Designing a nanobody against an Abi family protein

The target is an Abi family protein from Enterobacterales, possibly a single domain of it: MPTTLYSKPYRTPADLINDLKSKKLEFLDEAEAENTLSQISYYHFKIYLHPLLDPASPGGKHYRKDEYFEYGVELYRFDEKLRVLLFGVIARRLC

The starting nanobody, numbered sequentially along its chain like the target, is: QVQLVESGGGLVQAGGSLRLSCAASGSISSLFAMGWYRQAPGKQRELVAVIANTGTTKYADSVEGRSTISSDNAKNTVYLQLSSLKPEDTAVYYCNAKFNFFERKGPDNGYWGQGTQVTVSS

In silico complex, binder last:
Amino acid sequence: MPTTLYSKPYRTPADLINDLKSKKLEFLDEAEAENTLSQISYYHFKIYLHPLLDPASPGGKHYRKDEYFEYGVELYRFDEKLRVLLFGVIARRLC
Amino acid sequence: QVQLVESGGGLVQAGGSLRLSCAASGSISSLFAMGWYRQAPGKQRELVAVIANTGTTKYADSVEGRSTISSDNAKNTVYLQLSSLKPEDTAVYYCNAKFNFFERKGPDNGYWGQGTQVTVSS
């Protein structure tokens, strides 16, 4: 067995949640958050957590007090609906 | 606008129980969560319990196992049942309503009640 495990960053939804909690993000429903992160690429999702960051925190990487993961989900779902709406408008523009 | 009215505070002996109520009125259809915070003199306000619009609940470690948050949607009322009370539970308890991201007023904590005093004597 190797004495040192060299592992590239593969992070499960649970690992991502623990990382976010270490940065002071709150979660109302961690099981649902795991489900969300299993269905959506974190690289795409994380931009919806940016508005929740405290710019005065060290490196600007910690969240403000009383900020919730579920707020990021709200932003993600809103942007998803907006994209569907705009696609429909563009498709009808030729009318 | 939302109005929050707390009730149920008072003086209770250690080991006793209290049930706090928070009645919400006004534009409540946009609520993300309601909850209870507390603040002892000279200390920062801290979370006690939160109930989301989905029914999911969350508790601070300090009250886990000794508290139950619940809601009565017909009355737009959230309850906090506290049991096995300790002198360190003495604080002003505040009801809080959190709006969804789009209805909240910036990064603040939403709407707050005026608070209800809970005093636990030994």

Every structure and outcome here is a computed prediction, and no binding has been measured.

The first design changes phenylalanine 99 to leucine and asparagine 109 to tyrosine, both in the nanobody's CDR3 loop. Phe99 hydrogen-bonds to the target's Tyr71 through the backbone, while Asn109 only grazes the target's Asp66. The design is predicted to bind better and becomes the parent, the best design so far and the basis for further mutations. Leu99 just brushes Tyr71, but Tyr109 now packs against it. The added aromatic contact may help, though the two mutations cannot be separated.

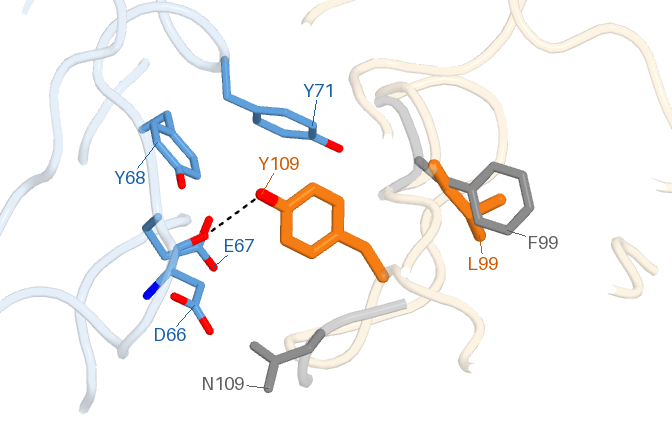
Phenylalanine 99 to leucine and asparagine 109 to tyrosine near the target's Asp66 and Tyr71, with the old binder laid onto the new pose, old side chains gray, new ones orange and target residues blue. Dashes in these pictures mark polar contacts in a single prediction; the description keeps to bonds found in a majority of the models.

Next, asparagine 100 is changed to proline. This CDR3 residue has only a glancing contact with the target's Tyr71. Predicted binding improves, and the design becomes the parent. Pro100 lightly touches Tyr71 and Glu74, too little to explain the gain. Proline restricts the backbone and may hold its neighbors in a useful shape.

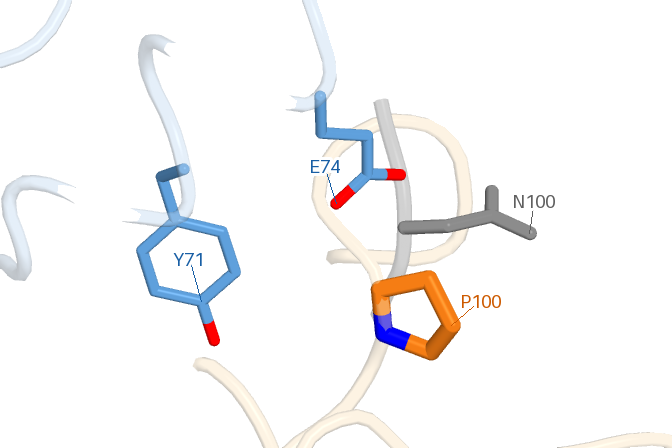
Asparagine 100 to proline, with the target's Tyr71 and Glu74.

Two CDR3 mutations follow, phenylalanine 101 to leucine and arginine 104 to tyrosine. Phe101 packs against the target's Pro51, Leu52, Tyr71 and Leu75 and makes a backbone hydrogen bond to Glu74. Arg104 forms a salt bridge with the target's Glu67 and rests on Tyr71, although it lies near the like-charged Arg64. The design is predicted to bind far worse, so the parent stays. Leu101 packs only on Leu75 and Phe78, and the neighboring Phe102 loses Leu75. Tyr104 packs on Leu52 and Tyr71 and hydrogen-bonds to Glu67. Both the altered hydrophobic packing and the lost charge pair could contribute.

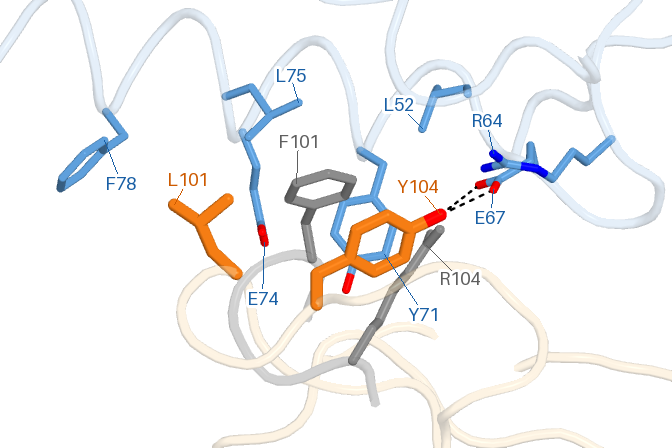
Phenylalanine 101 to leucine and arginine 104 to tyrosine, with the target's Leu52, Glu67, Tyr71, Leu75 and Phe78.

Another design combines phenylalanine 32 to leucine, in CDR1, with leucine 99 to asparagine. Phe32 lies against the target's Leu28, Tyr68, Glu70 and Tyr71, and in this parent Leu99 has a backbone hydrogen bond to Tyr71. Predicted binding is much worse. Leu32 packs only on Tyr71 and Glu74, and Asn99 loses the hydrogen bond. Leucine probably cannot span the surface that the ring covers, though either mutation may be responsible.

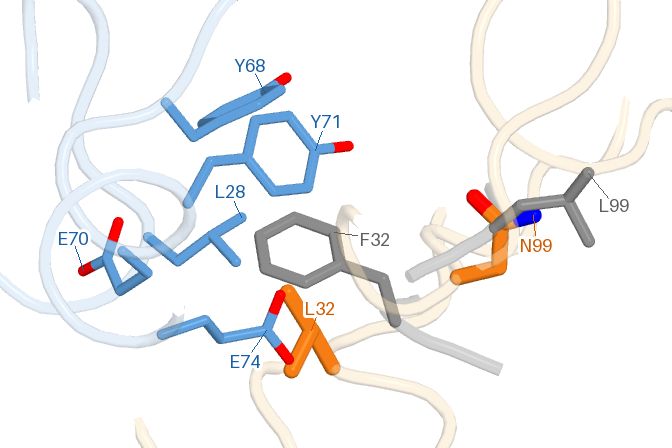
Phenylalanine 32 to leucine and leucine 99 to asparagine, with the target's Leu28, Tyr68, Glu70, Tyr71 and Glu74.

Changing arginine 104 to histidine alters only the residue that pairs with the target's Glu67 and rests on Tyr71. This design is predicted to bind worse. His104 still packs on Tyr71, but offers Glu67 a hydrogen bond in place of a salt bridge. A shorter, mostly neutral side chain appears to be an incomplete substitute.

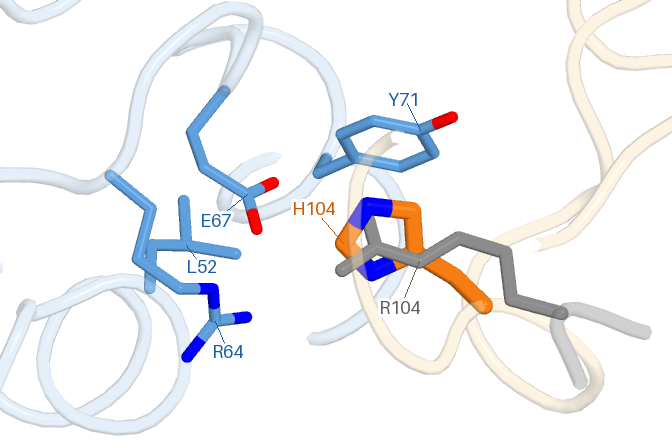
Arginine 104 to histidine, with the target's Arg64, Glu67 and Tyr71.

Arginine 104 to glycine removes the side chain that meets the target's Glu67, Tyr71 and Arg64. The model predicts far worse binding. Gly104 makes no lasting contact, and the loop may also become more flexible. Any relief from repulsion by Arg64 seems small beside what is lost.

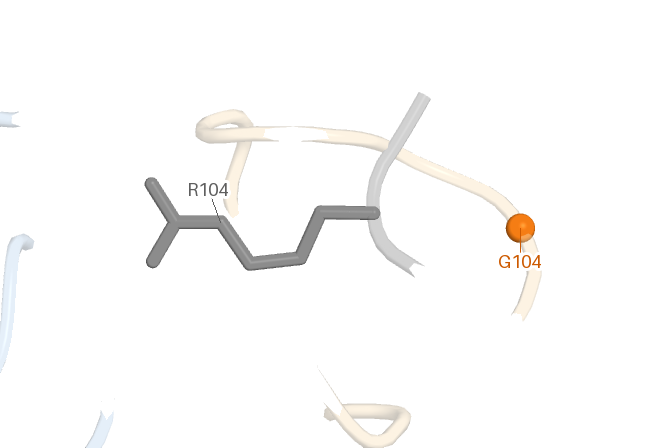
Arginine 104 to glycine, with the old binder laid onto the new pose and no target residue close enough to draw.

Phenylalanine 102 to asparagine is then paired with arginine 104 to tyrosine. Phe102, in CDR3, covers the target's helical residues Leu75 and Phe78, while Arg104 holds Glu67. The result is predicted to bind far worse. The model finds no reliable placement for the nanobody, so new contacts cannot be read. Losing a hydrophobic contact and a salt bridge together is a plausible cause.

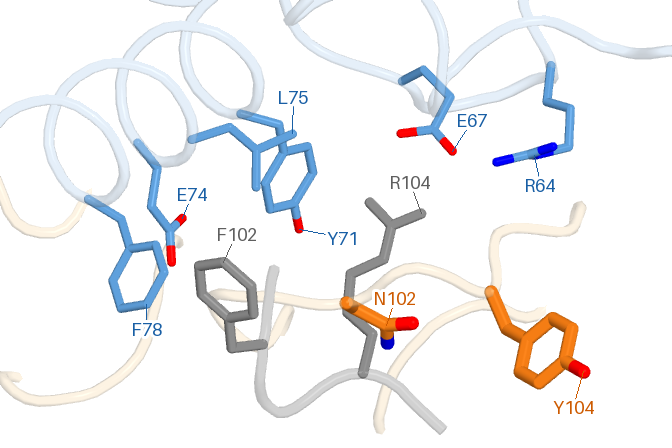
Phenylalanine 102 to asparagine and arginine 104 to tyrosine, laid onto the parent's pose, with the target's Glu67, Tyr71, Leu75 and Phe78.

The next design carries phenylalanine 101 to histidine and arginine 104 to asparagine. The original residues share the target's Tyr71, with Phe101 also reaching Pro51, Leu52 and Leu75 and Arg104 reaching Glu67. Predicted binding falls sharply. Again the docking arrangement is uncertain. Histidine is probably too polar for this largely hydrophobic patch, and asparagine has no charge to offer Glu67.

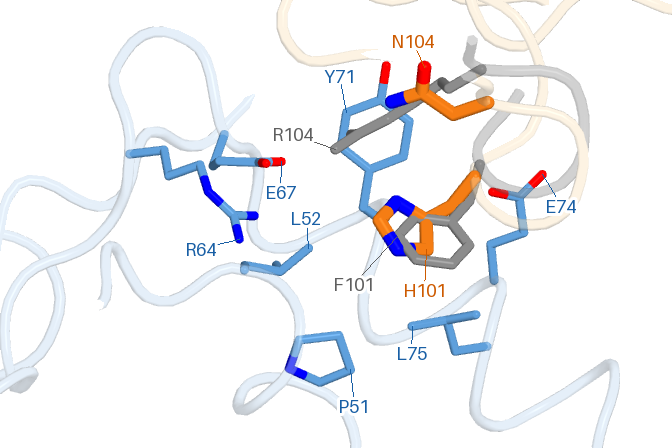
Phenylalanine 101 to histidine and arginine 104 to asparagine, with the target's Pro51, Leu52, Glu67, Tyr71 and Leu75.

Phenylalanine 32 to tryptophan enlarges the ring that meets the target's Leu28, Tyr68, Glu70 and Tyr71. The design is predicted to bind worse. Trp32 keeps all these partners, but CDR2 contacts shift: the nanobody's Val50 leaves Leu28, Thr56 moves its packing from the target's Asp29 to Leu28, and Lys58 also settles on Leu28. The extra bulk may disturb the neighboring fit.

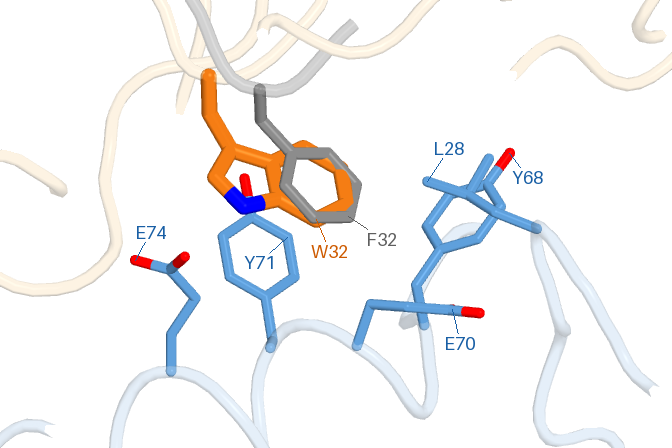
Phenylalanine 32 to tryptophan, with the target's Leu28, Tyr68, Glu70 and Tyr71.

Phenylalanine 102 to threonine comes with tyrosine 109 to glutamate. Phe102 packs on the target's Leu75 and Phe78, whereas Tyr109 in this parent only skims Arg64 and Glu67. Binding is predicted to be worse. Thr102 makes a backbone hydrogen bond to Glu74 but gives up the packing, and Glu109 finds no stable partner. The uncovered hydrophobic surface is a likely cost.

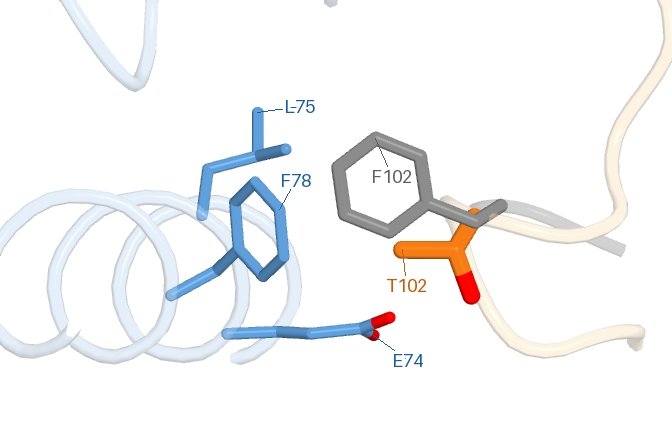
Phenylalanine 102 to threonine, with the target's Glu74, Leu75 and Phe78.

Phenylalanine 102 to tyrosine adds a hydroxyl to the ring lying on the target's Leu75 and Phe78. The design is predicted to bind about as well as the parent, which is kept. Tyr102 packs on the same residues, suggesting that the ring matters and the hydroxyl is merely tolerated.

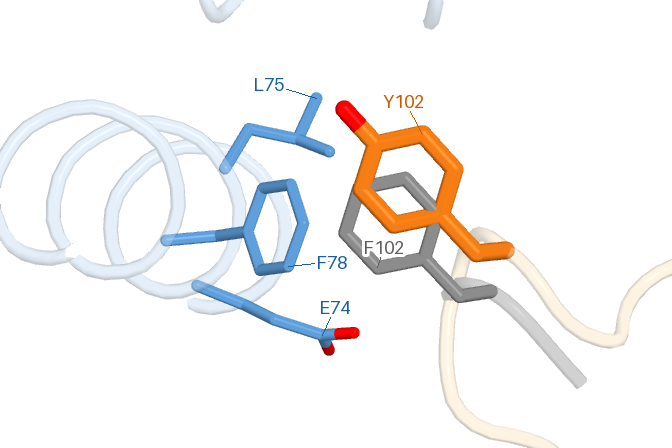
Phenylalanine 102 to tyrosine, with the target's Glu74, Leu75 and Phe78.

Alanine 52 to leucine, in CDR2, is combined with phenylalanine 101 to alanine. The nanobody's Ala52 only brushes the target's Leu28, while Phe101 spans the target's Pro51, Leu52, Tyr71 and Leu75. This design is predicted to bind much worse. The new leucine packs on Leu28, and Ala101 keeps Tyr71, Leu75 and the backbone bond to Glu74 but cannot reach the target's Pro51 and Leu52. Elsewhere, the nanobody's Phe32, Lys58 and Phe102 each exchange or lose contacts. Added bulk at one site and missing bulk at the other may both upset the fit.

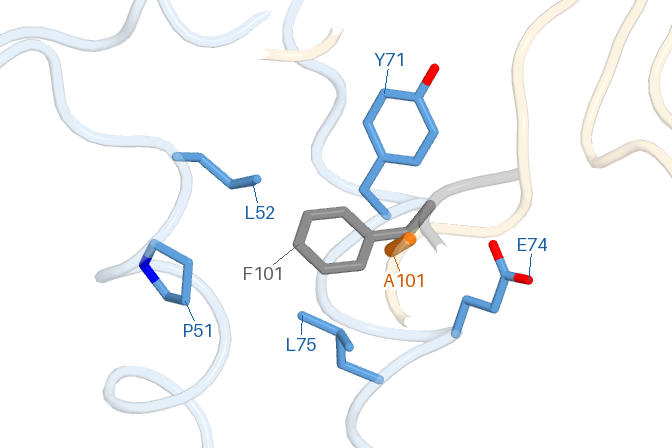
Phenylalanine 101 to alanine, with the target's Pro51, Leu52, Tyr71, Glu74 and Leu75.

The following design changes lysine 58 to asparagine and lysine 98 to phenylalanine. Lys58, in CDR2, forms a salt bridge with the target's Glu26 and a hydrogen bond to the backbone of Phe27. Lys98, in CDR3, packs on the target's Tyr68. Far worse binding is predicted. Asn58 barely reaches Phe27, and Phe98 only grazes Tyr68 and Tyr71. Long, positive side chains probably suit these acidic surroundings better.

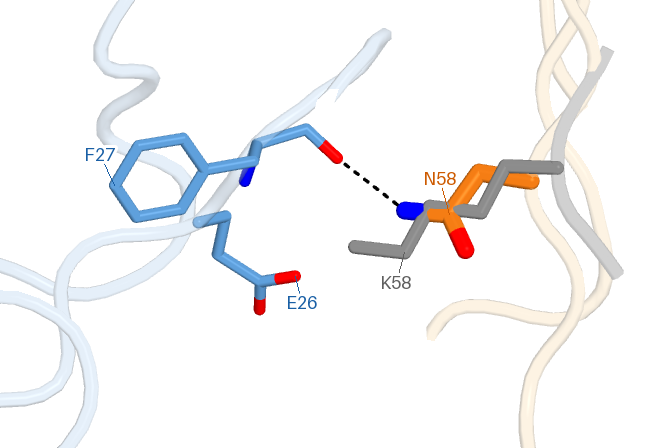
Lysine 58 to asparagine, with the target's Glu26 and Phe27.

Leucine 31 to phenylalanine, in CDR1, accompanies valine 50 to threonine, in CDR2. Leu31 has no consistent contact with the target, and Val50 packs on the target's Leu28. The design is predicted to bind better and becomes the parent. Phe31 also stays clear of the target, and Thr50 only brushes Leu28 and Tyr68. However, the nanobody's Ala33 now packs on Leu28, and Lys58 switches its salt bridge from Glu26 to Glu30. The benefit may come from this resettling, and neither mutation can be credited alone.

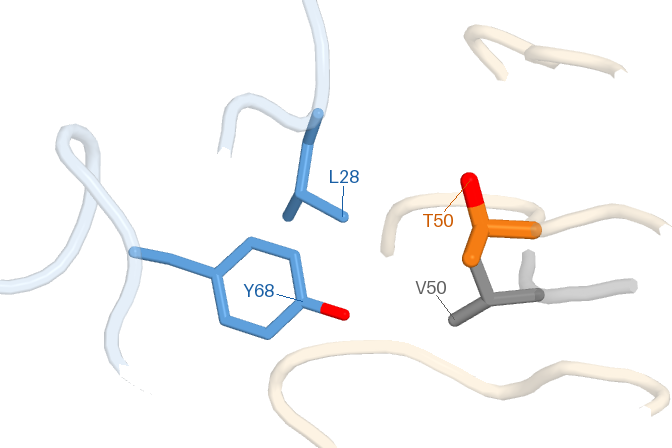
Valine 50 to threonine, with the target's Leu28 and Tyr68.

In the new parent, phenylalanine 32 to proline replaces the ring against the target's Leu28, Tyr68, Glu70 and Tyr71. Predicted binding is worse. Pro32 makes only faint contact with Leu28 and Glu74. The nanobody's Thr54 gains a hydrogen bond to Asp29, but Lys58 loses Glu30. Proline seems too small for this site and may also reshape CDR1.

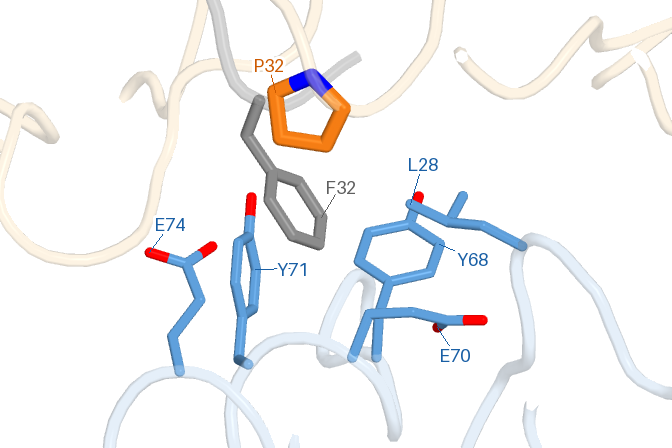
Phenylalanine 32 to proline, with the target's Leu28, Tyr68, Glu70, Tyr71 and Glu74.

Alanine 52 to leucine is now paired with tyrosine 109 to tryptophan. In this parent Ala52 packs on the target's Leu28, and Tyr109 hydrogen-bonds to the target's Arg64. The design is predicted to bind far worse. Trp109 trades that bond for packing on Asp66. The leucine still meets Leu28, but the nanobody's Ala33 loses it and Lys58 loses Glu30. Crowding around Leu28 and the missing hydroxyl are both possible causes.

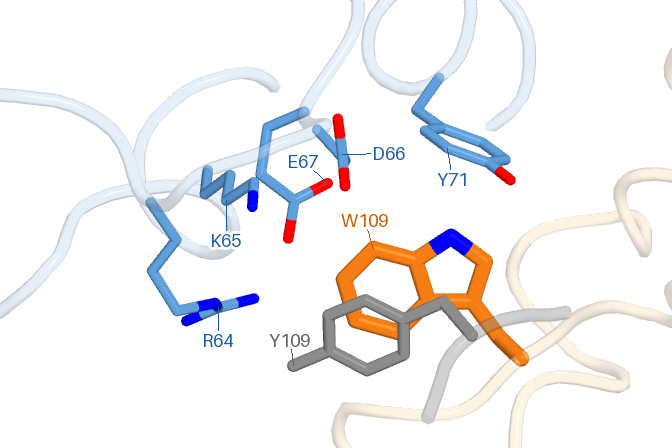
Tyrosine 109 to tryptophan, with the target's Arg64, Asp66 and Glu67.

Arginine 104 to tyrosine, made alone, replaces the partner of the target's Glu67 and Tyr71. The prediction is for much worse binding. Tyr104 holds no steady contact, the nanobody's Phe32 loses Tyr68, and Lys58 returns from Glu30 to Glu26. This mutation is therefore costly by itself, probably because it removes the salt bridge, and it may account for much of the loss in the earlier pairs containing it.

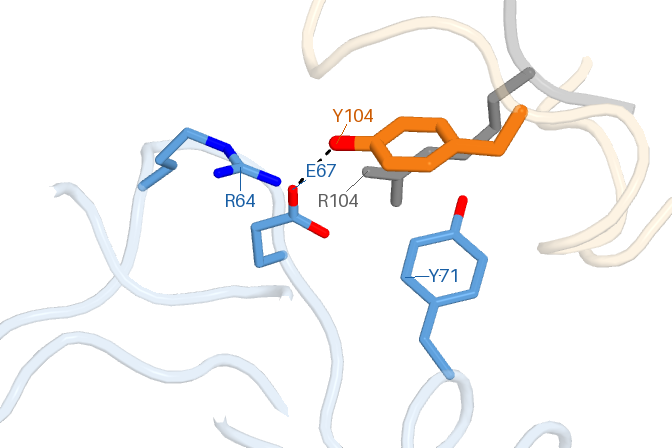
Arginine 104 to tyrosine, with the target's Arg64, Glu67 and Tyr71.

Leucine 99 to lysine is joined by phenylalanine 102 to valine. Leu99 makes its backbone bond to the target's Tyr71, and Phe102 covers Leu75 and Phe78. The pair is predicted to bind worse. Lys99 keeps the bond, but Val102 only grazes Glu74, and the nanobody's Lys58 loses Glu30. Valine is hydrophobic, yet apparently too short to stand in for the ring.

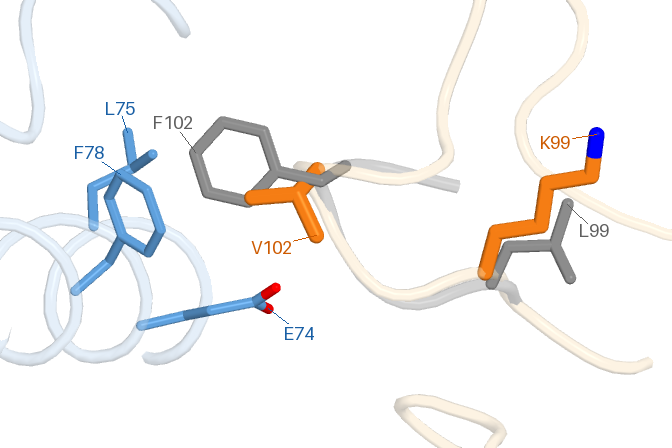
Leucine 99 to lysine and phenylalanine 102 to valine, with the target's Glu74, Leu75 and Phe78.

Another design makes two CDR2 mutations, alanine 52 to valine and threonine 56 to leucine. Ala52 rests on the target's Leu28, and Thr56 both packs on and hydrogen-bonds to the target's Asp29. Binding is predicted to be far worse. Both new side chains keep the packing, but Leu56 has no hydroxyl for Asp29. The nanobody's Ala33 again loses Leu28 and Lys58 loses Glu30, which suggests that enlarging position 52 disturbs this region.

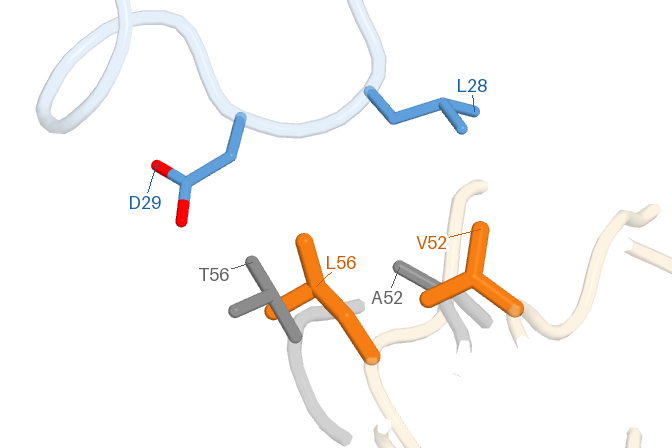
Alanine 52 to valine and threonine 56 to leucine, with the target's Leu28 and Asp29.

The best design overall carries leucine 31 to phenylalanine, valine 50 to threonine, phenylalanine 99 to leucine, asparagine 100 to proline and asparagine 109 to tyrosine. It is predicted to bind far better than the starting nanobody, with a confidently modelled interface.

Its sequence is: QVQLVESGGGLVQAGGSLRLSCAASGSISSFFAMGWYRQAPGKQRELVATIANTGTTKYADSVEGRSTISSDNAKNTVYLQLSSLKPEDTAVYYCNAKLPFFERKGPDYGYWGQGTQVTVSS

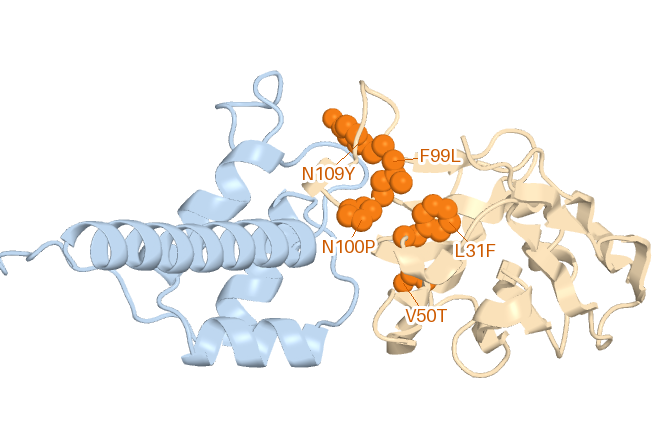
The final complex, with the target pale blue, the nanobody pale orange and side chains that differ from the start as orange spheres.

The predictions favor a binder that covers the target's hydrophobic surfaces with rings of the right size. Phenylalanine suits position 32, against the target's Leu28, Tyr68, Glu70 and Tyr71, where both smaller and larger residues fare worse. Position 102 takes phenylalanine or tyrosine over the target's Leu75 and Phe78. Phenylalanine also appears preferred at 101, against the target's Leu52, Tyr71 and Leu75, although it was only replaced alongside other mutations.

Around these rings, the predictions favor partners for the target's charged groups, most clearly arginine at 104 for Glu67. Paired mutations give weaker support to lysine at 58 for Glu30 and the Phe27 backbone, lysine at 98 beside Asp66 and Tyr68, threonine at 56 for Asp29, and tyrosine at 109 for Arg64. Proline is favored at 100, and Leu99, Phe31 and Thr50 are worth keeping as parts of favorable pairs. The changes to avoid are shrinking the aromatic side chains, removing the positive charges and, probably, adding bulk at position 52 beside the target's Leu28.